Substitutions in a minibinder against a peptidyl-prolyl cis-trans isomerase

The target is a peptidyl-prolyl cis-trans isomerase from Thioalkalivibrio.

Target sequence: MTTIGEGSRVMLHYRLVLEQGFVADSSGDEPLEFVLGDGTLEPGLERHLIGLEAGTRKDIAIAPGTVFPFAVKAAVQVLDRSAFPSDMPLEPGMIYEFNTPAGDAVPGRIQAVEGDGVTVDFNHPLAGQPFTFEVEIVSVEPAADFDNAGMEGEG

Starting binder sequence: GLTEEEFKKIMEDLRKYLEEKGKELIERFKKGEDKVFILMNFLSLMSEFLPKLPQEEYTKKDMKKLKRMGKNVLWQERTKFALELEKQ

Here is the predicted structure of the unmutated complex.
């Protein structure tokens, strides 16, 4: 059986799941196809795939800070309660989607609610957080082009 | 579909776009615009960049990969941008 190594072409399903059950990212309905190292998956996630083979189904606990950078303080901001719908419950740990000026939704995690001040963390939802990398390997192919070109002649 | 070189080129173009627009946002911050608003404008730059691509020519798989690669680039560049904001 071919196992995943550097430069492998992989098809897989995955979800990145926070402890409260929030799915921060996933492959969706169709498997994701990529070559390890091509930038499609974070390098910290890719290294957990090494040695796995097609048919493997695995839930991998990911420690904070090992895949995504830790939170940057400039992305943690205090908003007035009035910036939120009046009927929206706000609890620390909840992730809400905020609209950008271009109309995109971006995630913000509530860190604290103190009077009229709401501290919101606009860092990546997984920055500084433990989560589960749920993965199912569909297929593995060696990608010979760059793996082989670099190994010959090194001894 | 798109080649690995073409994906790479698109990501380099995105990085350049983010750098250029990031400089513009820093100037707007220096003129007194709210920091949260500036950060959210930076995060919307991916949505401004994607329509510049001939998306109708891409497969569904290509677009999924581009969006994923682009989100990774955006978060990396956002981190650099946020640190630059702190220096102001």
């Amino acid at each position: 059986m071919t196992t995943i190594g550097e430069g492998s072409r992989v098809m897989l399903h995955y979800r990145l799941v926070l402890e409260q059950g929030f799915v921060a990212d996933s492959s969706g309905d169709e498997p994701l196809e990529f070559v390890l190292g091509d930038g499609t998956l974070e390098p910290g996630l890719e290294r957990h795939l090494i040695g796995l083979e097609a048919g493997t189904r695995k839930d991998i606990a990911i420690a904070p800070g090992t895949v995504f950078p830790f939170a940057v303080k400039a992305a943690v901001q205090v908003l007035d309660r009035s910036a939120f719908p009046s009927d929206m419950p706000l609890e620390p740990g909840m992730i809400y989607e905020f609209n950008t000026p271009a109309g995109d939704a971006v995630p913000g995690r509530i860190q604290a609610v103190e009077g009229d001040g709401v501290t919101v963390d606009f860092n990546h939802p997984l920055a500084g957080q433990p989560f589960t990398f749920e993965v199912e390997i569909v297929s593995v192919e060696p990608a010979a082009d760059f793996d082989n070109a670099g190994m010959e002649g090194e001894g | 579909g798109l080649t690995e070189e073409e994906f790479k080129k698109i990501m380099e173009d995105l990085r350049k776009y983010l750098e250029e627009k990031g400089k513009e946002l820093i100037e707007r911050f220096k003129k007194g615009e709210d920091k949260v608003f500036i950060l959210m404008n930076f995060l919307s730059l991916m949505s401004e960049f994607l329509p510049k691509l001939p998306q109708e020519e891409y497969t569904k798989k290509d677009m999924k990969k581009l969006k994923r690669m682009g989100k990774n680039v955006l978060w990396q560049e956002r981190t650099k941008f946020a640190l630059e904001l702190e220096k102001q």

All structures and binding outcomes described here are computed, not measured.

1. The first variant puts threonine in place of Lys35, in the binder's second helix, and predicted affinity is much higher. Both side chains rest against the target's Gln77, but the third helix gains contacts with target residues Phe70 and Val72. A short, branched residue may let the binder settle more closely than a long lysine does. This variant becomes the incumbent, the design on which further substitutions are made and judged.

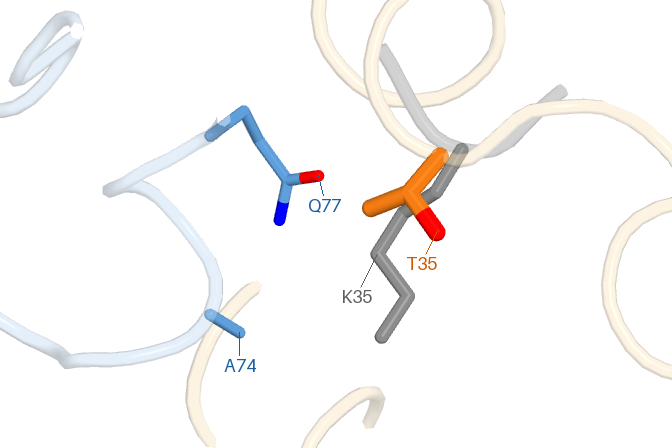
Threonine (orange) in place of Lys35 (gray), with the target's Ala74 and Gln77 in blue. Dashes in these pictures mark polar contacts in a single prediction; only those that persist from model to model count as bonds in the text.

2. Glutamine in place of Glu4, glutamine in place of Met40 and threonine in place of Leu83 together leave predicted affinity about the same. Position 40 loses the target's Phe98 and Val106, while position 83 loses Phe70 and only grazes Val72. The contacts do not explain why these hydrophobic losses are tolerated. The incumbent stays.

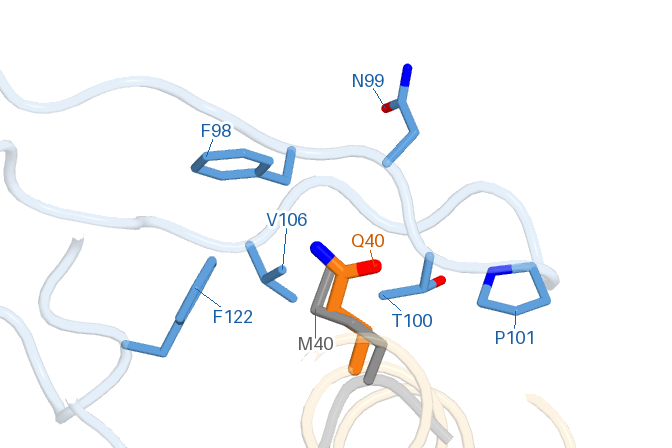
Glutamine in place of Met40, near the target's Phe98, Thr100 and Val106.

3. Combining valine in place of Thr35, histidine in place of Thr79 and alanine in place of Glu86 is expected to hurt greatly. Positions 35 and 79 keep their partners, but alanine cannot make glutamate's hydrogen bonds to the target backbone at Lys73 and Ala74. That is a plausible cause, though this variant cannot separate the substitutions. The set is dropped.

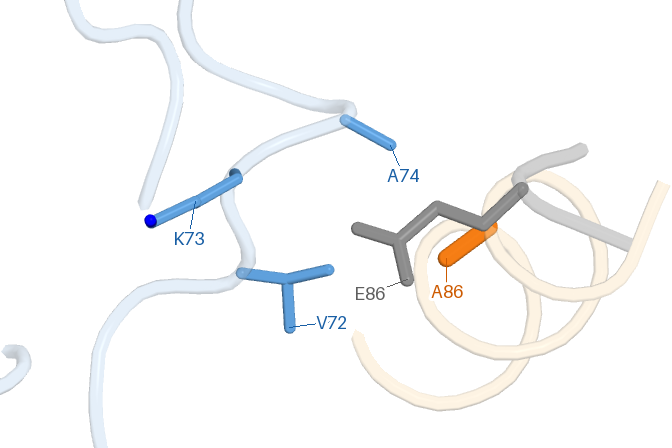
Alanine in place of Glu86, beside the target's Val72, Lys73 and Ala74.

4. With only leucine in place of Glu86, predicted affinity is much lower. Leucine still touches the target's Ala74, but gives up Val72 and the backbone hydrogen bonds. This end of the third helix seems to prefer a polar side chain, and Glu86 stays.

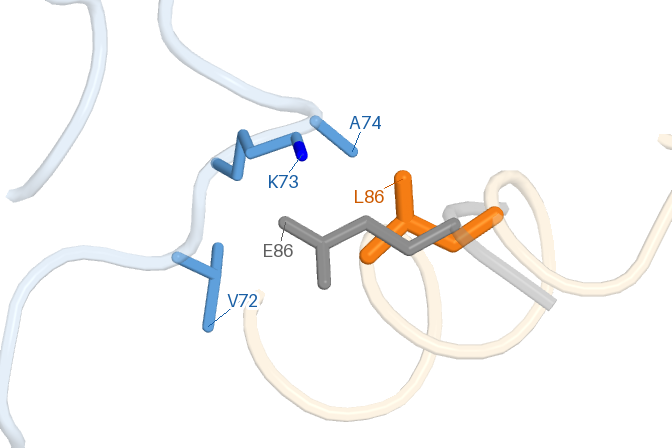
Leucine in place of Glu86, beside the target's Val72, Lys73 and Ala74.

5. Alanine in place of Leu85 is expected to hurt severely. Leucine only brushes the target's Ala74, and alanine has no stable partner, so direct contacts hardly explain the loss. The third helix may shift, since the binder's distant Arg68 loses its hydrogen bond to the target's Ser26 backbone. Leucine is retained.

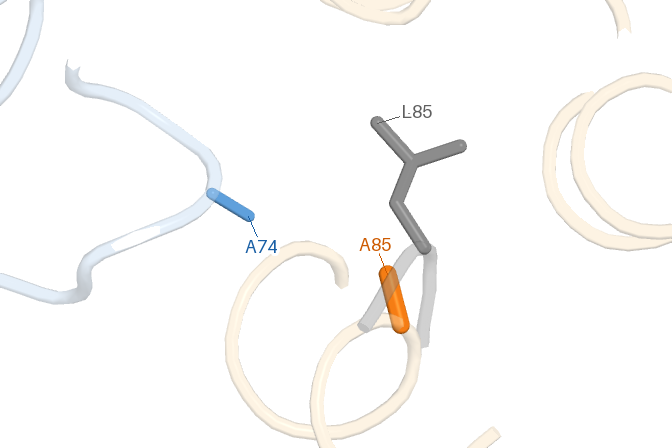
Alanine in place of Leu85, near the target's Ala74.

6. Valine in place of Thr35, now alone, makes no appreciable difference to predicted affinity. Valine has threonine's branched shape and likewise leans on the target's Gln77, suggesting that shape matters more here than the hydroxyl. The incumbent keeps threonine.

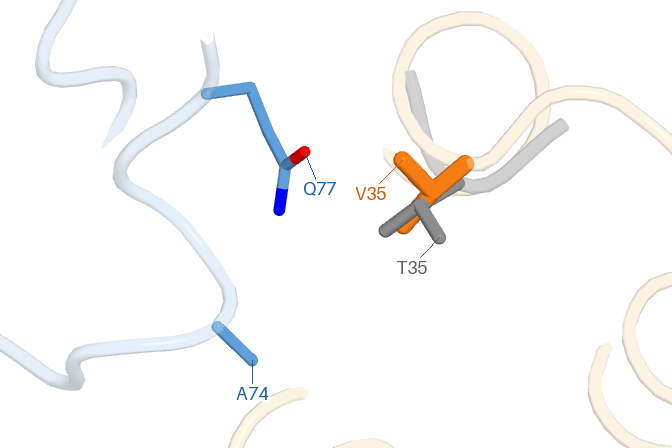
Valine in place of Thr35, with the target's Ala74 and Gln77.

7. Tyrosine in place of Leu39 gives much lower predicted affinity. Leucine, in the second helix, meets the target's Ala75; the ring also reaches Gln77 and Phe122. However, the binder's Thr35 loses Gln77 and its Met40 loses the target's Phe98, suggesting that the added bulk displaces neighbors. The variant is set aside.

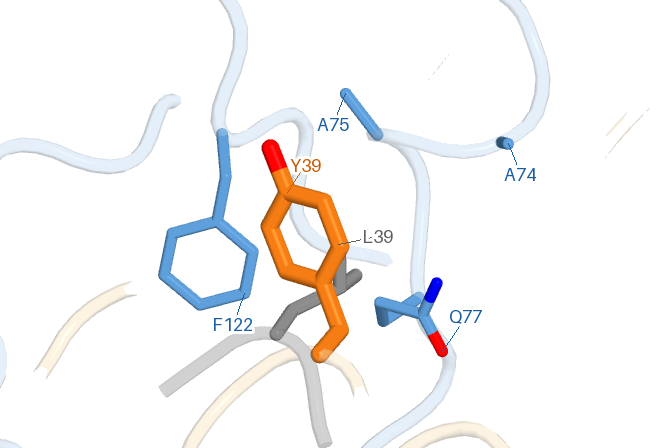
Tyrosine in place of Leu39, among the target's Ala75, Gln77 and Phe122.

8. Phenylalanine in place of Leu39 is also expected to hurt badly. It keeps the target's Ala75 and adds Phe122, but the binder's Lys61 and Arg68 lose their salt bridges to target residues Glu33 and Asp25. Since phenylalanine lacks tyrosine's hydroxyl, the ring itself is the likely problem. Leu39 remains.

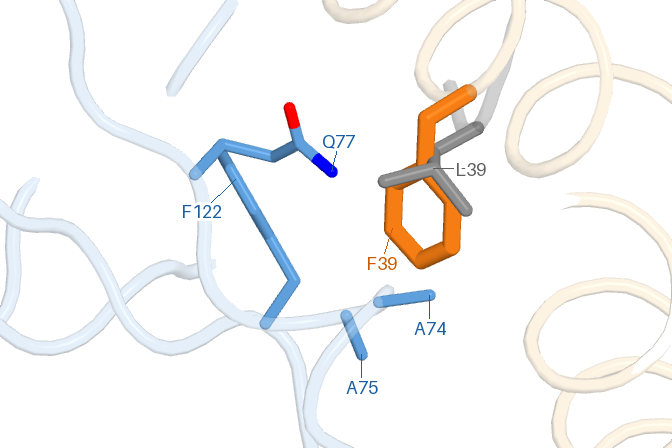
Phenylalanine in place of Leu39, among the target's Ala75, Gln77 and Phe122.

9. With glutamine in place of Thr35, predicted affinity is far lower. Glutamine keeps the target's Gln77 and adds a hydrogen bond to the Ala74 backbone, yet the binder's Leu83 parts from the target's Phe70. Like lysine, it may be too long for this position, whatever the new bond offers. Threonine stays.

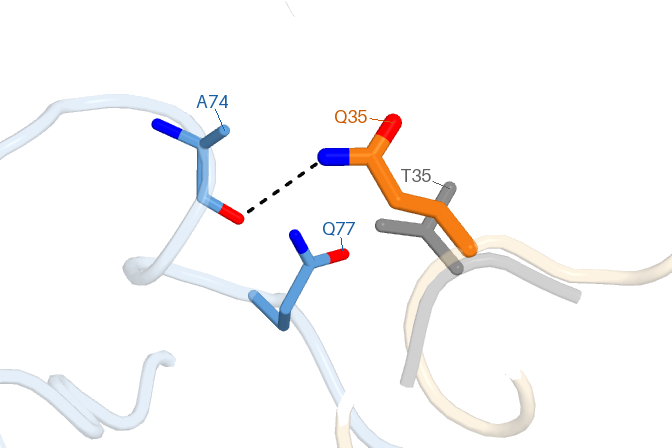
Glutamine in place of Thr35, with the target's Ala74 and Gln77.

10. Asparagine in place of Glu4 is expected neither to help nor to hurt. This first-helix glutamate only skims the target's Arg9 and Val35, and asparagine makes no lasting contact, so little seems to be at stake. The incumbent is unchanged.

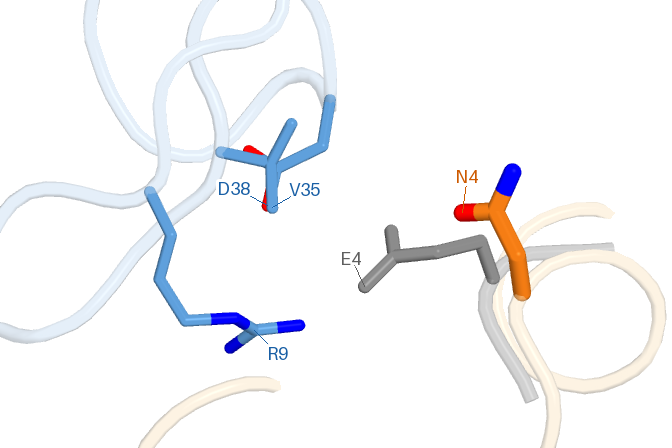
Asparagine in place of Glu4, near the target's Arg9, Val35 and Asp38.

11. Tyrosine in place of Arg78 gives higher predicted affinity. From the third helix, it preserves arginine's hydrogen bond to the target's Phe122 backbone while also lying against Ala75 and Phe122. The benefit probably comes from covering nonpolar surface without sacrificing the polar contact. This variant, carrying Thr35 and Tyr78, is the new incumbent.

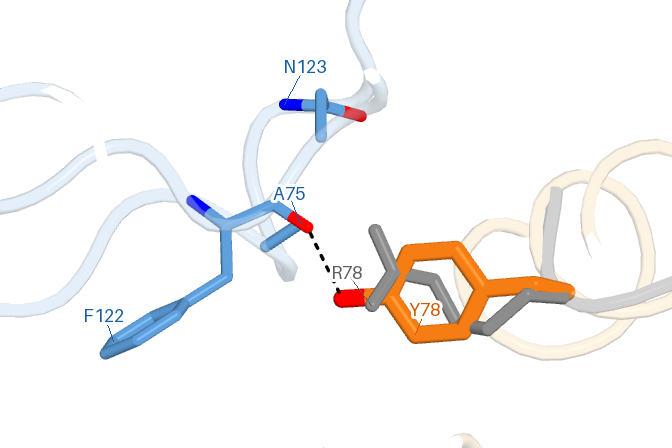
Tyrosine in place of Arg78, with the target's Ala75, Phe122 and Asn123.

12. Glutamine in place of Thr79 leaves predicted affinity essentially level. It keeps threonine's contact with the target's Pro69, reaches Val72 and hydrogen-bonds to the Phe70 backbone. The cost of ordering a flexible side chain and stripping away its water may cancel those gains. It is not carried forward.

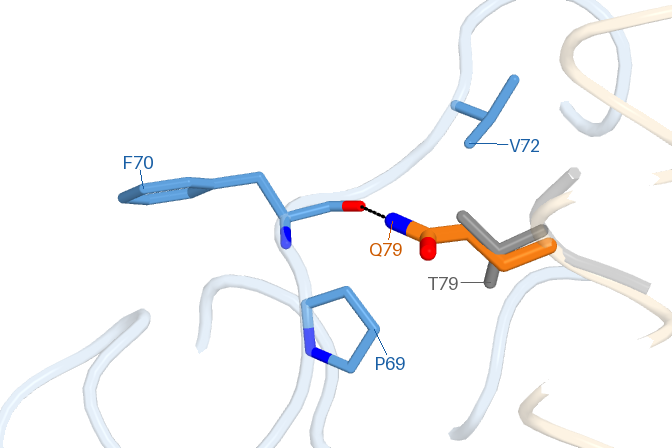
Glutamine in place of Thr79, beside the target's Pro69, Phe70 and Val72.

13. With histidine in place of Lys71, predicted affinity is about the same. Lysine's salt bridge to the target's Asp25 disappears, and histidine finds no steady partner. That ion pair apparently contributes little, as is common where water competes for the charges. Lys71 is kept.

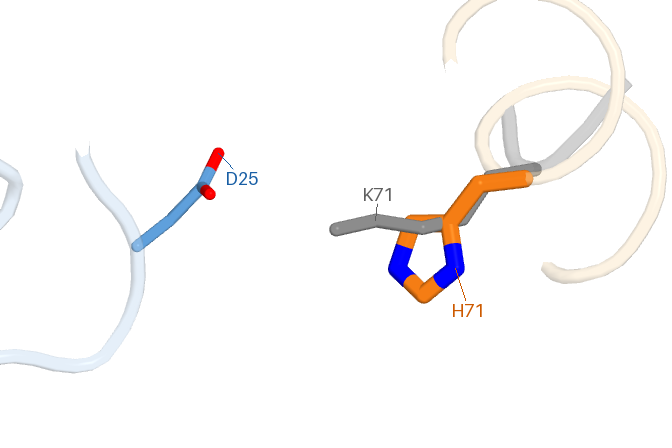
Histidine in place of Lys71, near the target's Asp25.

14. Tyrosine in place of Leu43, aspartate in place of Ser47 and proline in place of Arg68 are together expected to hurt greatly. Tyrosine spreads from the target's Val106 to Ala105 and Pro107, while aspartate trades a hydrogen bond with the target's Asp104 for a like charge beside it. Proline loses arginine's hydrogen bonds to the target's Tyr14 and Ser26 backbone, and may distort the third helix. Any of these could contribute, and none is kept.

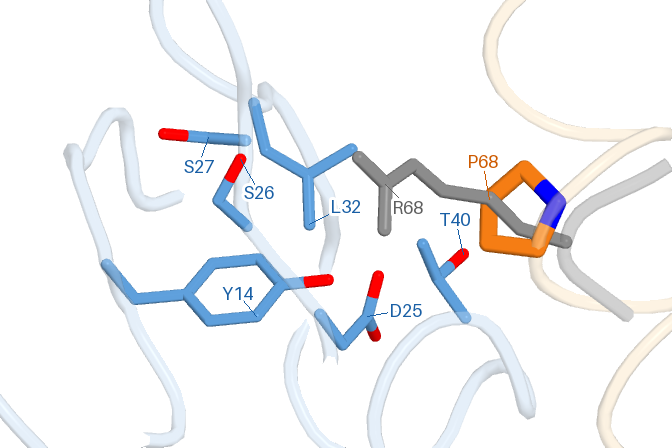
Proline in place of Arg68, with the target's Tyr14, Ser26, Leu32 and Thr40.

15. Aspartate in place of Phe37, asparagine in place of Lys64 and histidine in place of Thr79 are together expected to help. Positions 37 and 64 make no consistent target contact before or after, while histidine keeps the target's Pro69 and adds Val72. Elsewhere, the binder's Ser44 gains contact with the target's Ala102, and its Glu4 escapes the like charge of Asp38, though Glu86 loses the target's Lys73. No single substitution can take the credit, and all three enter the incumbent.

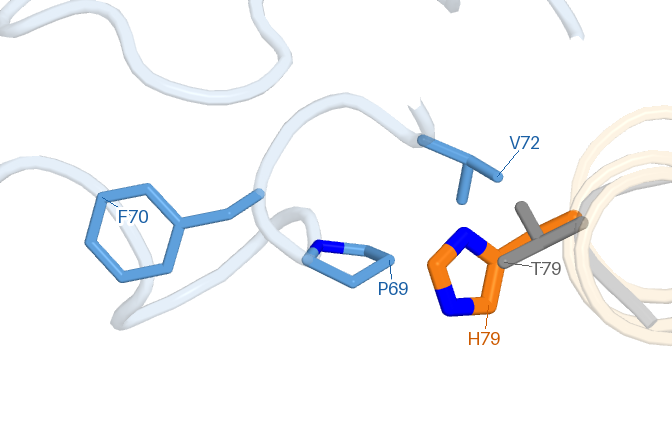
Histidine in place of Thr79, beside the target's Pro69, Phe70 and Val72.

16. With leucine in place of Glu4, methionine in place of Ser44 and phenylalanine in place of Ala82, predicted affinity is lower. Phenylalanine extends from the target's Val72 to Ala75 and Phe122. However, leucine forfeits the salt bridge Glu4 now makes with the target's Arg9, and methionine loses serine's hydrogen bonds to target residues Thr100 and Ala102. The polar losses may outweigh the added packing, though the effects cannot be separated. The incumbent stands.

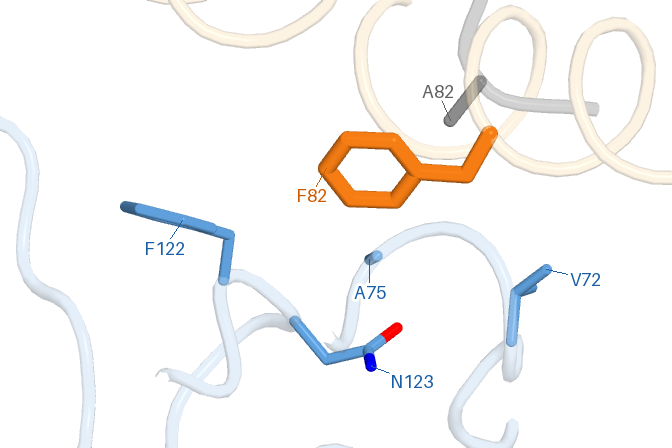
Phenylalanine in place of Ala82, with the target's Val72, Ala75 and Phe122.

The best design is variant 15, which differs from the start by Thr35, Asp37, Asn64, Tyr78 and His79 and has much higher predicted affinity.

Final binder sequence: GLTEEEFKKIMEDLRKYLEEKGKELIERFKKGEDTVDILMNFLSLMSEFLPKLPQEEYTKKDMNKLKRMGKNVLWQEYHKFALELEKQ

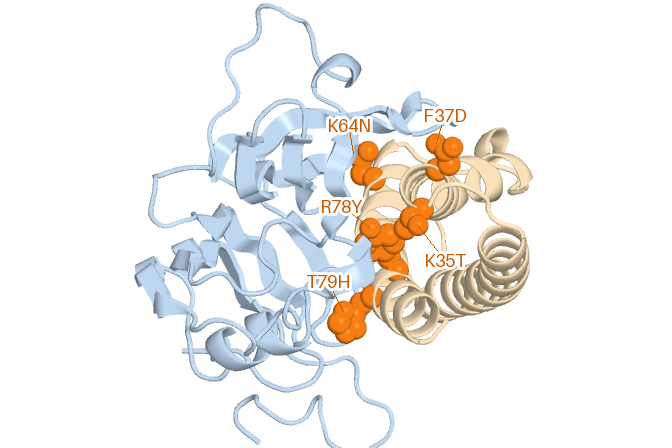
The final complex, with the target in pale blue, the binder in pale orange and the side chains that differ from the start as orange spheres.

The predictions favor a binder that engages this target through its second and third helices. On the second, they favor a small, branched threonine or valine at 35 against the target's Gln77, and leucine at 39 against Ala75. The best design also keeps nonpolar residues at 36, 40 and 43 over the target's Val106 and Phe122, and serines at 44 and 47 bonding to its Thr100, Ala102 and Asp104.

On the third helix, they favor tyrosine at 78 against the target's Ala75 and Phe122, with Leu85 and Glu86 beside its Ala74. The binder's Lys61 and Lys65 pair with target acids, Arg68 and Asn72 supply hydrogen bonds, and Trp75 provides a broad aromatic contact, though none of these is tested alone. The predictions disfavor long side chains at 35, aromatic rings at 39, alanine at 85 and a nonpolar residue at 86. An acid at 47 and proline at 68 also look best avoided, although that evidence comes only from a combined variant.